Antibody side chains against a putative Pseudomonadota reductase

One loop glutamate stood out on this putative reductase from Pseudomonadota: both chains of the starting antibody Fv reached it, combining a salt bridge, a hydrogen bond and packing. All structures and outcomes here are computed, so they reflect a model's view of binding and were never measured.

The target sequence: MNIILYGINNCDSVKKARQWLAAQAIEHQFIDFKKQAPDENLIRQWLEQIELAQVLNKRSSTWRGLSIEEQAQAETTSGAIALMMQYPNLIKRPLLQHAGGIALGFDAALYTQLFCE

The starting Fv, numbered sequentially along each chain: VH: EVQLQESGPSLVKPSQTLSLTCSVTGDLVILSYWSWIRKFPGNKLEYMGYIDSKGSTYYHPSLKSRISITRDTSKNQYYLQLNSVTTEDTATYYCARRPLRYWGQGTSVTVSS VL: DIVLTQSPATLSVTPGDSVSLSCRASQSVSDGLHWYQQKSHESPRLLIKYASELASGIPSRFSGSGSGTDFTLSINSVETEDFGMYFCQQSRTWLYTFGGGTKLEIK

Folding the sequences together gives this model.
């Protein structure tokens, strides 16, 4: 089982997700968007399983800091992907990729249901 | 591989409630957005609504007063209820995941006396 | 609601012909337009997503073009398995809408 957690290392919810996984002895690969920004193919792969509205974090300070023209760019799929590549802080985090699909954000009850059944 | 399968009655009498089940394998209902779509005689498709990963529901305005979409994450199923059906609700009903890549096989429902 | 109008309603062709199917939206859907094939007694099959992106497992004889309000599905050298119904669908809004369909039938 290949478990990949994406996010930003110092984000509170990402830290909680990593601590939860470690406490359960669940091995995972962590990918820090600050060190390895996602490419277009990866984001399009995510979007085959989840909708753009789920992954694009319009509640972030990064989104609020975008110009009106940049925010309008996100109205197309291609534009939203380009923005998330340029500003990875726009990506809802953590993003957990595992054999059963993709989970967005950290929720201990959800993680328990995914891994501990 | 994600698979969806509709089940339920093929014949419903006018004024009754149509109840359908979508059984999902290869994905978890709690993680994705799940739709009901119907195809009328004459090949017209109507998006009826969906339930999101948080359990919130979104319904076509013309159906809002009589539609309910629910889920049971422990059974990995989601459901359609359509109240007070008429012959105009005769259609093939599909369950599908958003984005609409994966569809069920469809179930034909006739509303007739 | 965003209305999608497909034309022609029916297209009769011989295998080997190349064809184009049209979908027009009542207002701009940007690139949020998708194409499906539905054969008799089968569920819809995704062919093209986001106007021009070929879906996984779909033969390269299928292609899509357009943006905004005018979209085209092209089939280069129609094969016998291609006969059936073709629908466009918009995802610009959460309330997805579908075109009325084009029937591709053998001449």
């Amino acid at each position: 089982m290949n478990i990949i957690l994406y996010g930003i290392n110092n984000c509170d919810s990402v830290k909680k997700a990593r601590q939860w996984l470690a406490a359960q002895a669940i091995e995972h690969q962590f990918i820090d968007f600050k060190k390895q920004a996602p490419d277009e193919n990866l984001i399009r792969q995510w979007l085959e399983q989840i909708e753009l509205a789920q992954v694009l974090n319009k509640r972030s300070s990064t989104w609020r800091g975008l110009s009106i023209e940049e925010q309008a760019q996100a109205e197309t799929t291609s534009g939203a992907i380009a923005l998330m590549m340029q500003y990875p802080n726009l990506i809802k985090r953590p993003l957990l990729q595992h054999a059963g699909g993709i989970a967005l954000g950290f929720d201990a009850a959800l993680y328990t249901q995914l891994f501990c059944e | 591989e994600v698979q969806l399968q509709e089940s339920g009655p093929s014949l419903v009498k006018p004024s009754q409630t149509l109840s359908l089940t979508c059984s999902v394998t290869g994905d978890l209902v709690i993680l994705s957005y799940w739709s009901w779509i119907r195809k009328f005689p004459g090949n017209k498709l109507e998006y009826m609504g969906y339930i999101d990963s948080k359990g919130s529901t979104y319904y076509h305005p013309s159906l809002k007063s009589r539609i309910s979409i629910t889920r049971d994450t422990s059974k990995n199923q989601y459901y359609l209820q359509l109240n007070s059906v008429t012959t105009e609700d005769t259609a093939t009903y599909y369950c599908a995941r958003r984005p609409l890549r994966y569809w069920g096989q469809g179930t034909s429902v006739t509303v007739s006396s | 609601d965003i209305v999608l109008t497909q034309s022609p309603a029916t297209l009769s062709v011989t295998p080997g012909d190349s064809v184009s199917l049209s979908c027009r939206a009542s207002q701009s859907v940007s690139d949020g337009l998708h194409w499906y094939q539905q054969k008799s007694h089968e569920s819809p099959r995704l062919l093209i997503k986001y106007a021009s992106e070929l879906a996984s497992g779909i033969p390269s004889r299928f292609s899509g073009s357009g943006s905004g309000t005018d979209f085209t599905l092209s089939i280069n050298s129609v094969e016998t398995e291609d006969f059936g119904m073709y629908f466009c669908q918009q995802s610009r809004t959460w309330l997805y809408t579908f075109g009325g369909g084009t029937k591709l039938e053998i001449k």

That glutamate was target E51, met by heavy-chain R98 and P99 and light-chain Y96. Heavy-chain CDR-H1 lay against the target's G101 to A103 strand and helical L110 and L114, while the light chain reached target R44, E48 and E75 to T77. Each variant was built on the best design so far and compared with it.

Heavy-chain Y33D ranked far lower than the start. The CDR-H1 tyrosine had packed on target Q54, and with aspartate the model could not place the antibody reliably. Losing a broad ring while adding negative charge near target E51 was a plausible cause.

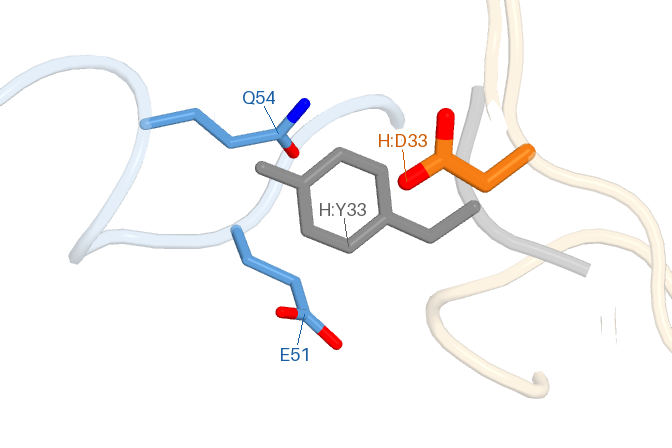
Heavy-chain Y33D near target E51 and Q54, with the old side chain gray, the new one orange and target residues blue. Throughout, dashed lines are the polar contacts of just the one model drawn; the description keeps to bonds found in a majority of the models.

Heavy-chain Y33D+P99D was also predicted to bind far worse, again without a dependable pose. P99, in CDR-H3, had packed on target I50 and E51. Since Y33D alone had the same result, this said little about the proline.

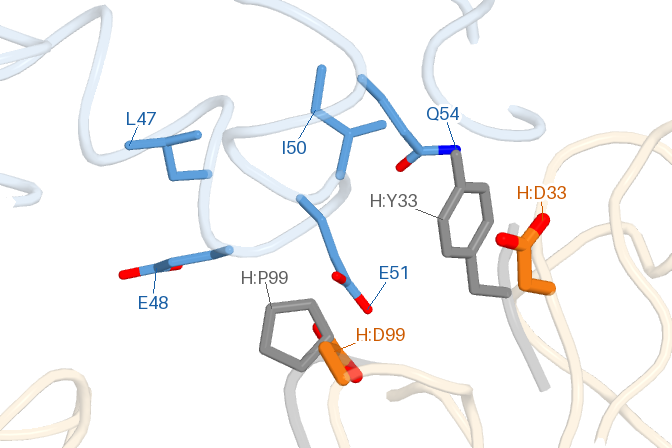
Heavy-chain Y33D+P99D beside target I50, E51 and Q54.

Heavy-chain L28W was predicted to stabilize the complex greatly and became the best design so far. The CDR-H1 leucine had only grazed target G100 and L114. Tryptophan packed on target A99 and L114 and hydrogen-bonded to the A99 backbone, suggesting that the indole filled unused space while putting its NH to work. Heavy-chain D27 also gained a hydrogen bond to target Q49, although heavy-chain R97 lost its bond to the target E48 backbone.

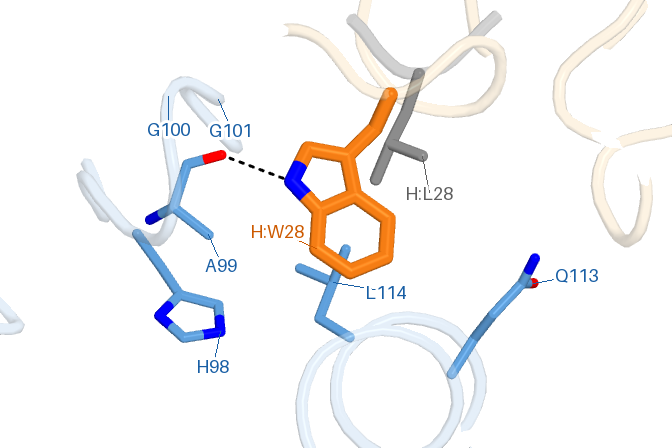
Heavy-chain L28W among target A99, G100 and L114.

With light-chain K49P, predicted binding was much weaker. This framework lysine had formed a salt bridge with target E48, whereas proline made no lasting contact. The missing charge probably mattered, and proline may also have strained the backbone leading into CDR-L2.

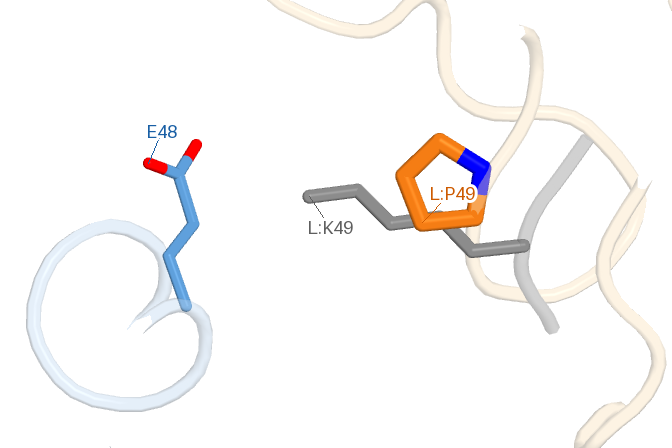
Light-chain K49P opposite target E48.

Heavy-chain G26E+L31A was strongly disfavored by the calculation. Position 26 only brushed the target with either residue. L31, however, had nestled against target G101, I102, A103, L110 and L114, and alanine scarcely reached that patch. Lost hydrophobic packing seemed the likelier cause, though the replacements were not separated.

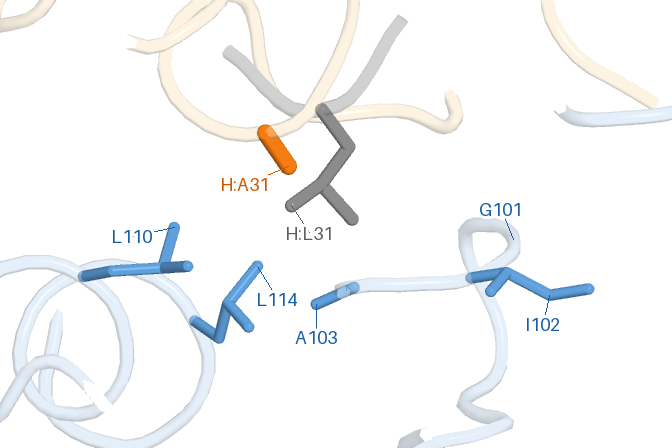
Heavy-chain L31A by target I102, A103, L110 and L114.

Light-chain D31N+E53F ranked much lower. D31, in CDR-L1, had packed on target T76 and T77 and hydrogen-bonded to both the side chain and backbone of T77. E53, in CDR-L2, had a salt bridge with target R44, which phenylalanine cannot form. No reliable pose emerged, and either lost carboxylate could have been responsible.

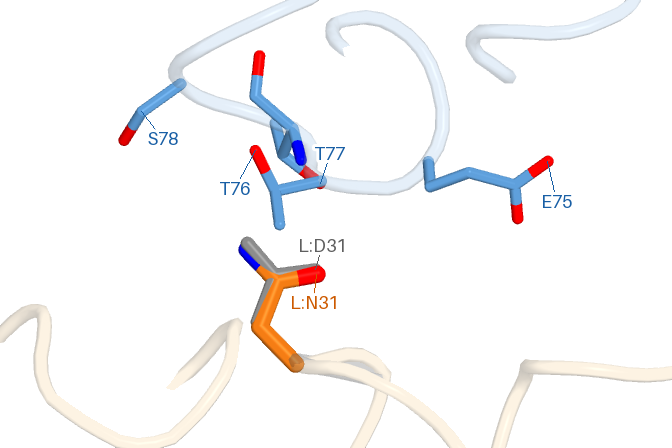
Light-chain D31N near target T76 and T77, with the variant overlaid on the earlier design's pose.

Heavy-chain I30H plus light-chain Y50R was predicted to destabilize the complex severely. The CDR-H1 isoleucine had rested on target L110, and the CDR-L2 tyrosine on target T77. Both packing residues became more polar, which may explain why the model found no convincing arrangement.

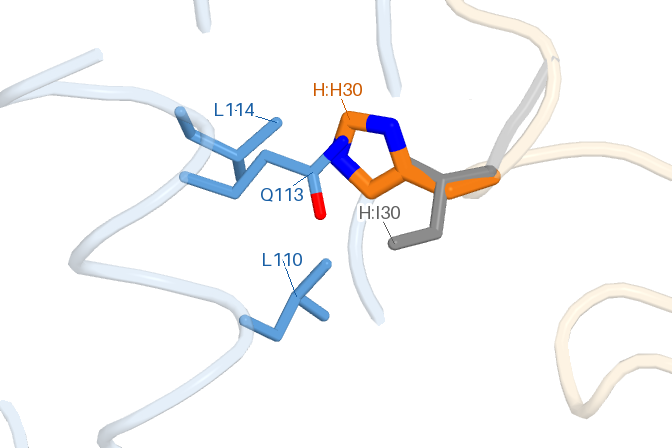
Heavy-chain I30H near target L110, Q113 and L114, superimposed on the earlier design's pose.

Light-chain S30D was predicted to bind worse. The CDR-L1 serine had hydrogen-bonded to the backbone of target E75, while aspartate hardly touched that residue. A carboxylate cannot donate a hydrogen bond as a hydroxyl does, and it may have been repelled by the glutamate.

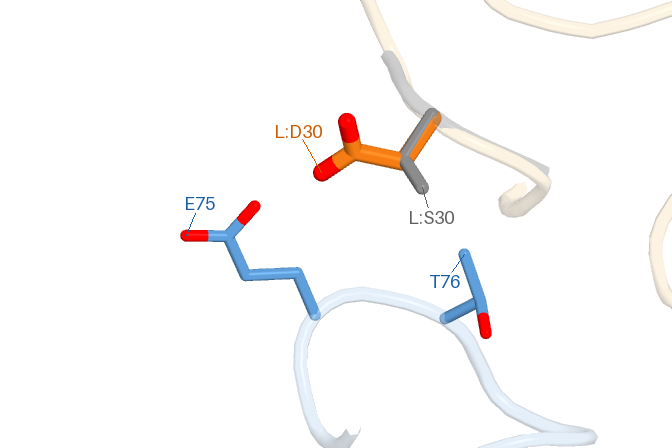
Light-chain S30D beside target E75 and T76.

For heavy-chain D27K plus light-chain D31L, predicted binding was far weaker. The aspartates had hydrogen-bonded to target Q49 and T77, respectively, and neither lysine nor leucine can accept such bonds through its side chain. The pose was too uncertain to apportion the loss.

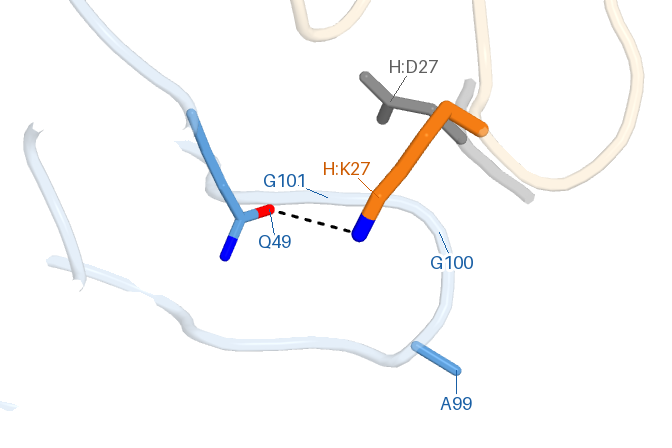
Heavy-chain D27K near target Q49 and G100.

Heavy-chain D27N+S56N ranked higher, and both replacements were carried forward. N27 exchanged the bond to target Q49 for one to the target G100 backbone. Next door, heavy-chain W28 now packed on target H98 and G100 and made a backbone-to-backbone hydrogen bond with G100. Position 56, in CDR-H2, had no persistent contact before or after. The neutral amide at 27 may have helped seat CDR-H1, but it was not tested alone.

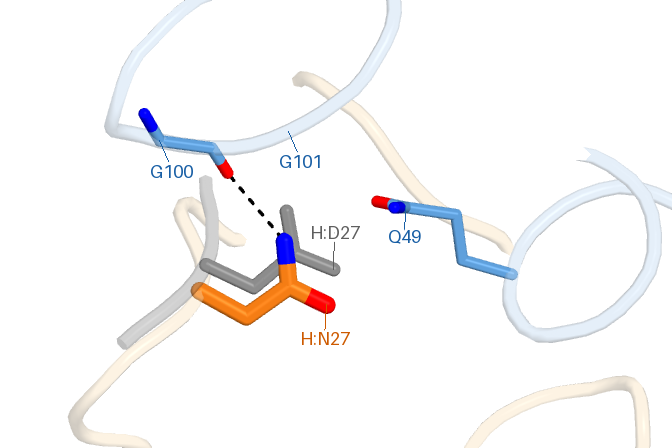
Heavy-chain D27N with target Q49, G100 and G101.

The calculation heavily disfavored heavy-chain R98E plus light-chain Y50W. Reversing the CDR-H3 charge turned the salt bridge with target E51 into a close approach of like charges, and heavy-chain P99 stopped packing on E51. Tryptophan still lay on target T77 as tyrosine had, so repulsion was the more natural explanation.

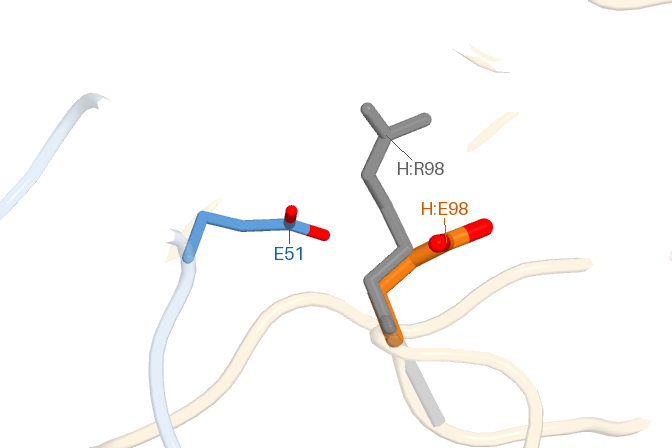
Heavy-chain R98E facing target E51.

Heavy-chain R97G was predicted to destabilize the complex. This CDR-H3 arginine had hydrogen-bonded to the target E48 backbone and packed on target Q49. Glycine did neither, and the bond from heavy-chain N27 to target G100 disappeared too, so the arginine may have helped position more than its own loop.

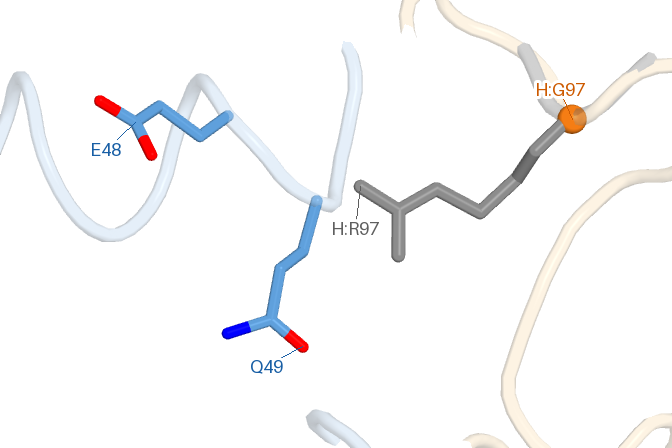
Heavy-chain R97G near target E48 and Q49.

Heavy-chain P99A plus light-chain Y96I ranked far lower. Proline had packed along target Q49, I50 and E51; alanine offered a backbone hydrogen bond to E51 instead. In CDR-L3, isoleucine lost the tyrosine's hydrogen bond to target E51. The new bond apparently could not offset the combined changes, which included losing proline's rigid ring.

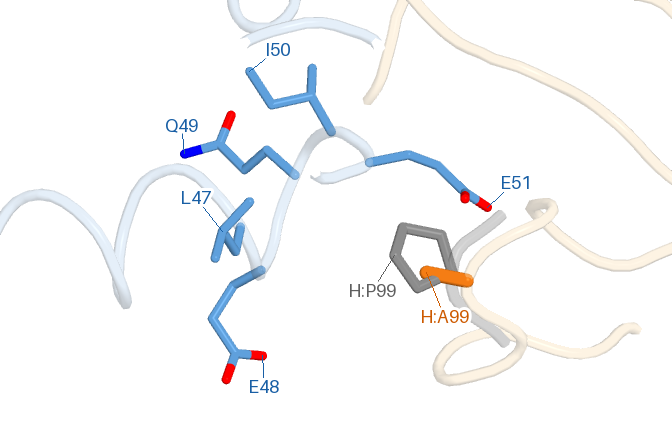
Heavy-chain P99A along target Q49, I50 and E51.

Heavy-chain L31D plus light-chain Y96V was predicted to bind much worse. Aspartate hydrogen-bonded to target H98 and packed on target I102, but gave up leucine's broad contact with the strand and helix. Valine lost the bond to target E51. Putting a charge against a largely nonpolar patch was probably costly, though its share could not be isolated.

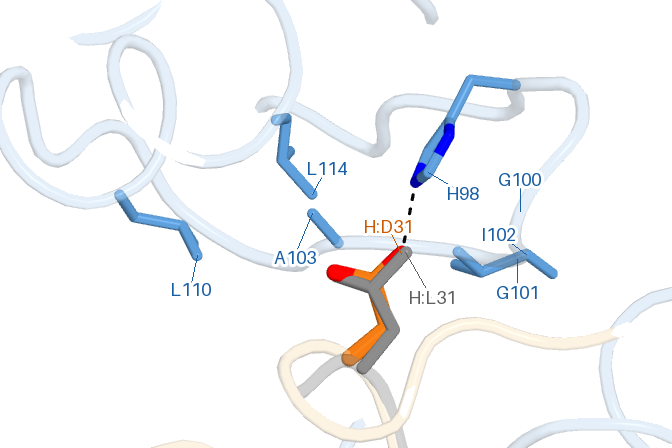
Heavy-chain L31D among target H98, I102, L110 and L114.

With light-chain S30V+Y96N, predicted binding was stronger, making this the best design so far. Valine traded serine's hydrogen bond for packing on target E75 and T76, while asparagine made no stable target contact. The hydrogen bond from light-chain Y96 to target E51 was therefore dispensable here, which cautioned against blaming its loss for the two preceding results. Valine's packing may have supplied the gain, although neither replacement was tried alone.

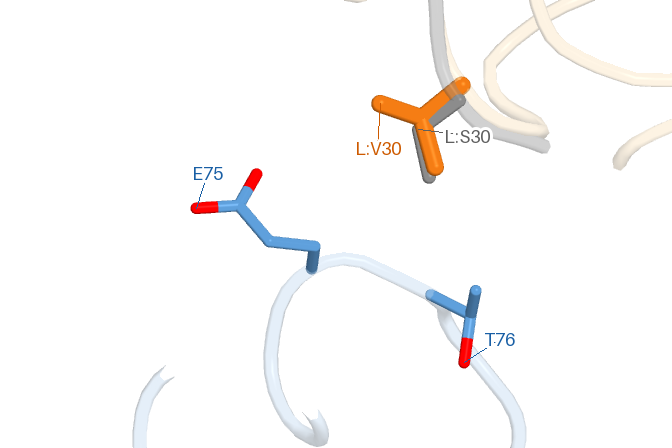
Light-chain S30V against target E75 and T76.

Light-chain D31L on its own was strongly disfavored by the calculation. Leucine kept the packing on target T76 but lost the packing and hydrogen bonds at T77. This replacement could thus have accounted for the earlier result with heavy-chain D27K. The position appeared to need a short hydrogen-bond acceptor.

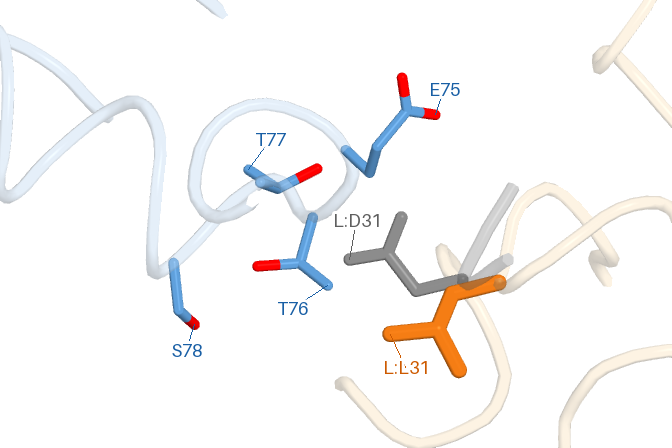
Light-chain D31L beside target T76 and T77.

Heavy-chain N27D+W28S ranked much lower. Aspartate lost the hydrogen bond to target G100. Serine retained the backbone-to-backbone bond with G100 but none of the indole's packing on target H98, G100 and L114. Together with the gain from heavy-chain L28W, this suggested that bulk at 28 mattered beyond the backbone pairing.

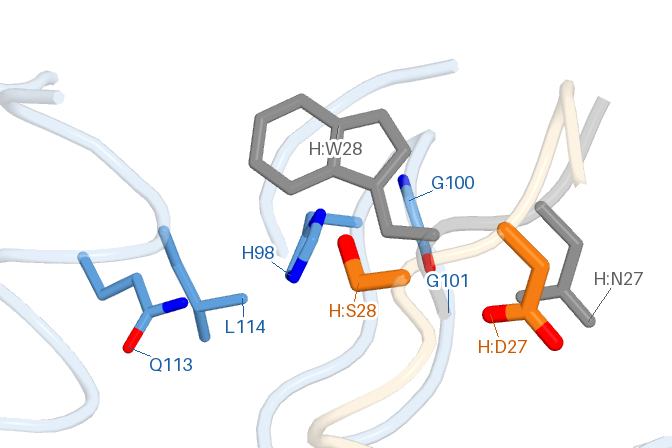
Heavy-chain N27D+W28S near target H98, G100 and L114.

Heavy-chain L31W+R98H was predicted to bind far worse, and its placement was unreliable. Tryptophan may have been too large for leucine's seat between target A103, L110 and L114. Histidine, shorter than arginine and mostly neutral, was also unlikely to preserve the salt bridge with target E51.

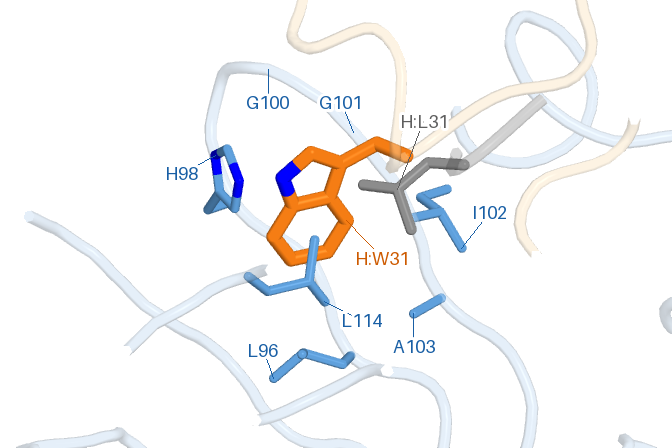
Heavy-chain L31W by target G101, A103 and L114.

The best design overall combined heavy-chain D27N+L28W+S56N with light-chain S30V+Y96N. It ranked far higher than the start, and its interface was predicted with confidence.

Its sequence: VH: EVQLQESGPSLVKPSQTLSLTCSVTGNWVILSYWSWIRKFPGNKLEYMGYIDSKGNTYYHPSLKSRISITRDTSKNQYYLQLNSVTTEDTATYYCARRPLRYWGQGTSVTVSS VL: DIVLTQSPATLSVTPGDSVSLSCRASQSVVDGLHWYQQKSHESPRLLIKYASELASGIPSRFSGSGSGTDFTLSINSVETEDFGMYFCQQSRTWLNTFGGGTKLEIK

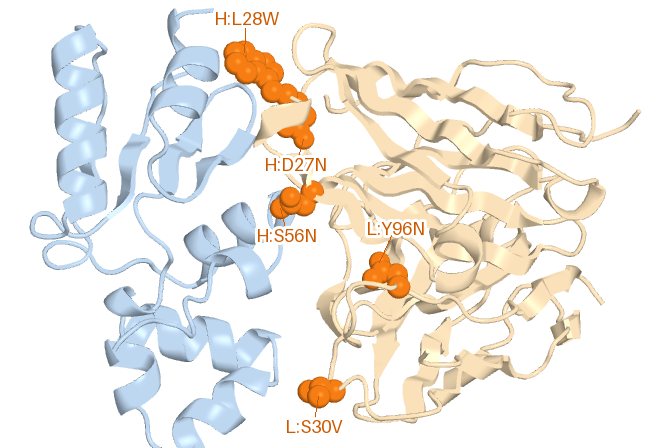
The final complex, with the target pale blue, the antibody pale orange and side chains that differ from the start as orange spheres.

Overall, the predictions favored hydrophobic packing from CDR-H1 on the target surface spanning H98 to A103, L110 and L114. That meant a large aromatic at heavy-chain 28, the clearest single gain. Paired replacements also pointed to leucine at heavy-chain 31, isoleucine at 30 and a neutral amide at 27 to meet the target G100 backbone.

Around target E48 to Q54, the calculation favored heavy-chain R97 and R98 and light-chain K49 as positive partners, with heavy-chain Y33 and P99 supplying ring-shaped packing. At target E75 to T77, it preferred an aspartate at light-chain 31 and, less certainly, a small nonpolar residue at light-chain 30. The final model also kept light-chain Y50 on target T77 and salt bridges from light-chain E53 to target R44, light-chain R92 to target E75 and heavy-chain R101 to target E48, though none was tested alone.

The predictions argued against adding acids near target E51 or E75, removing the partners of target E48 and T77, and shrinking, charging or enlarging heavy-chain L31, with the caveat that this leucine was only ever replaced alongside another residue.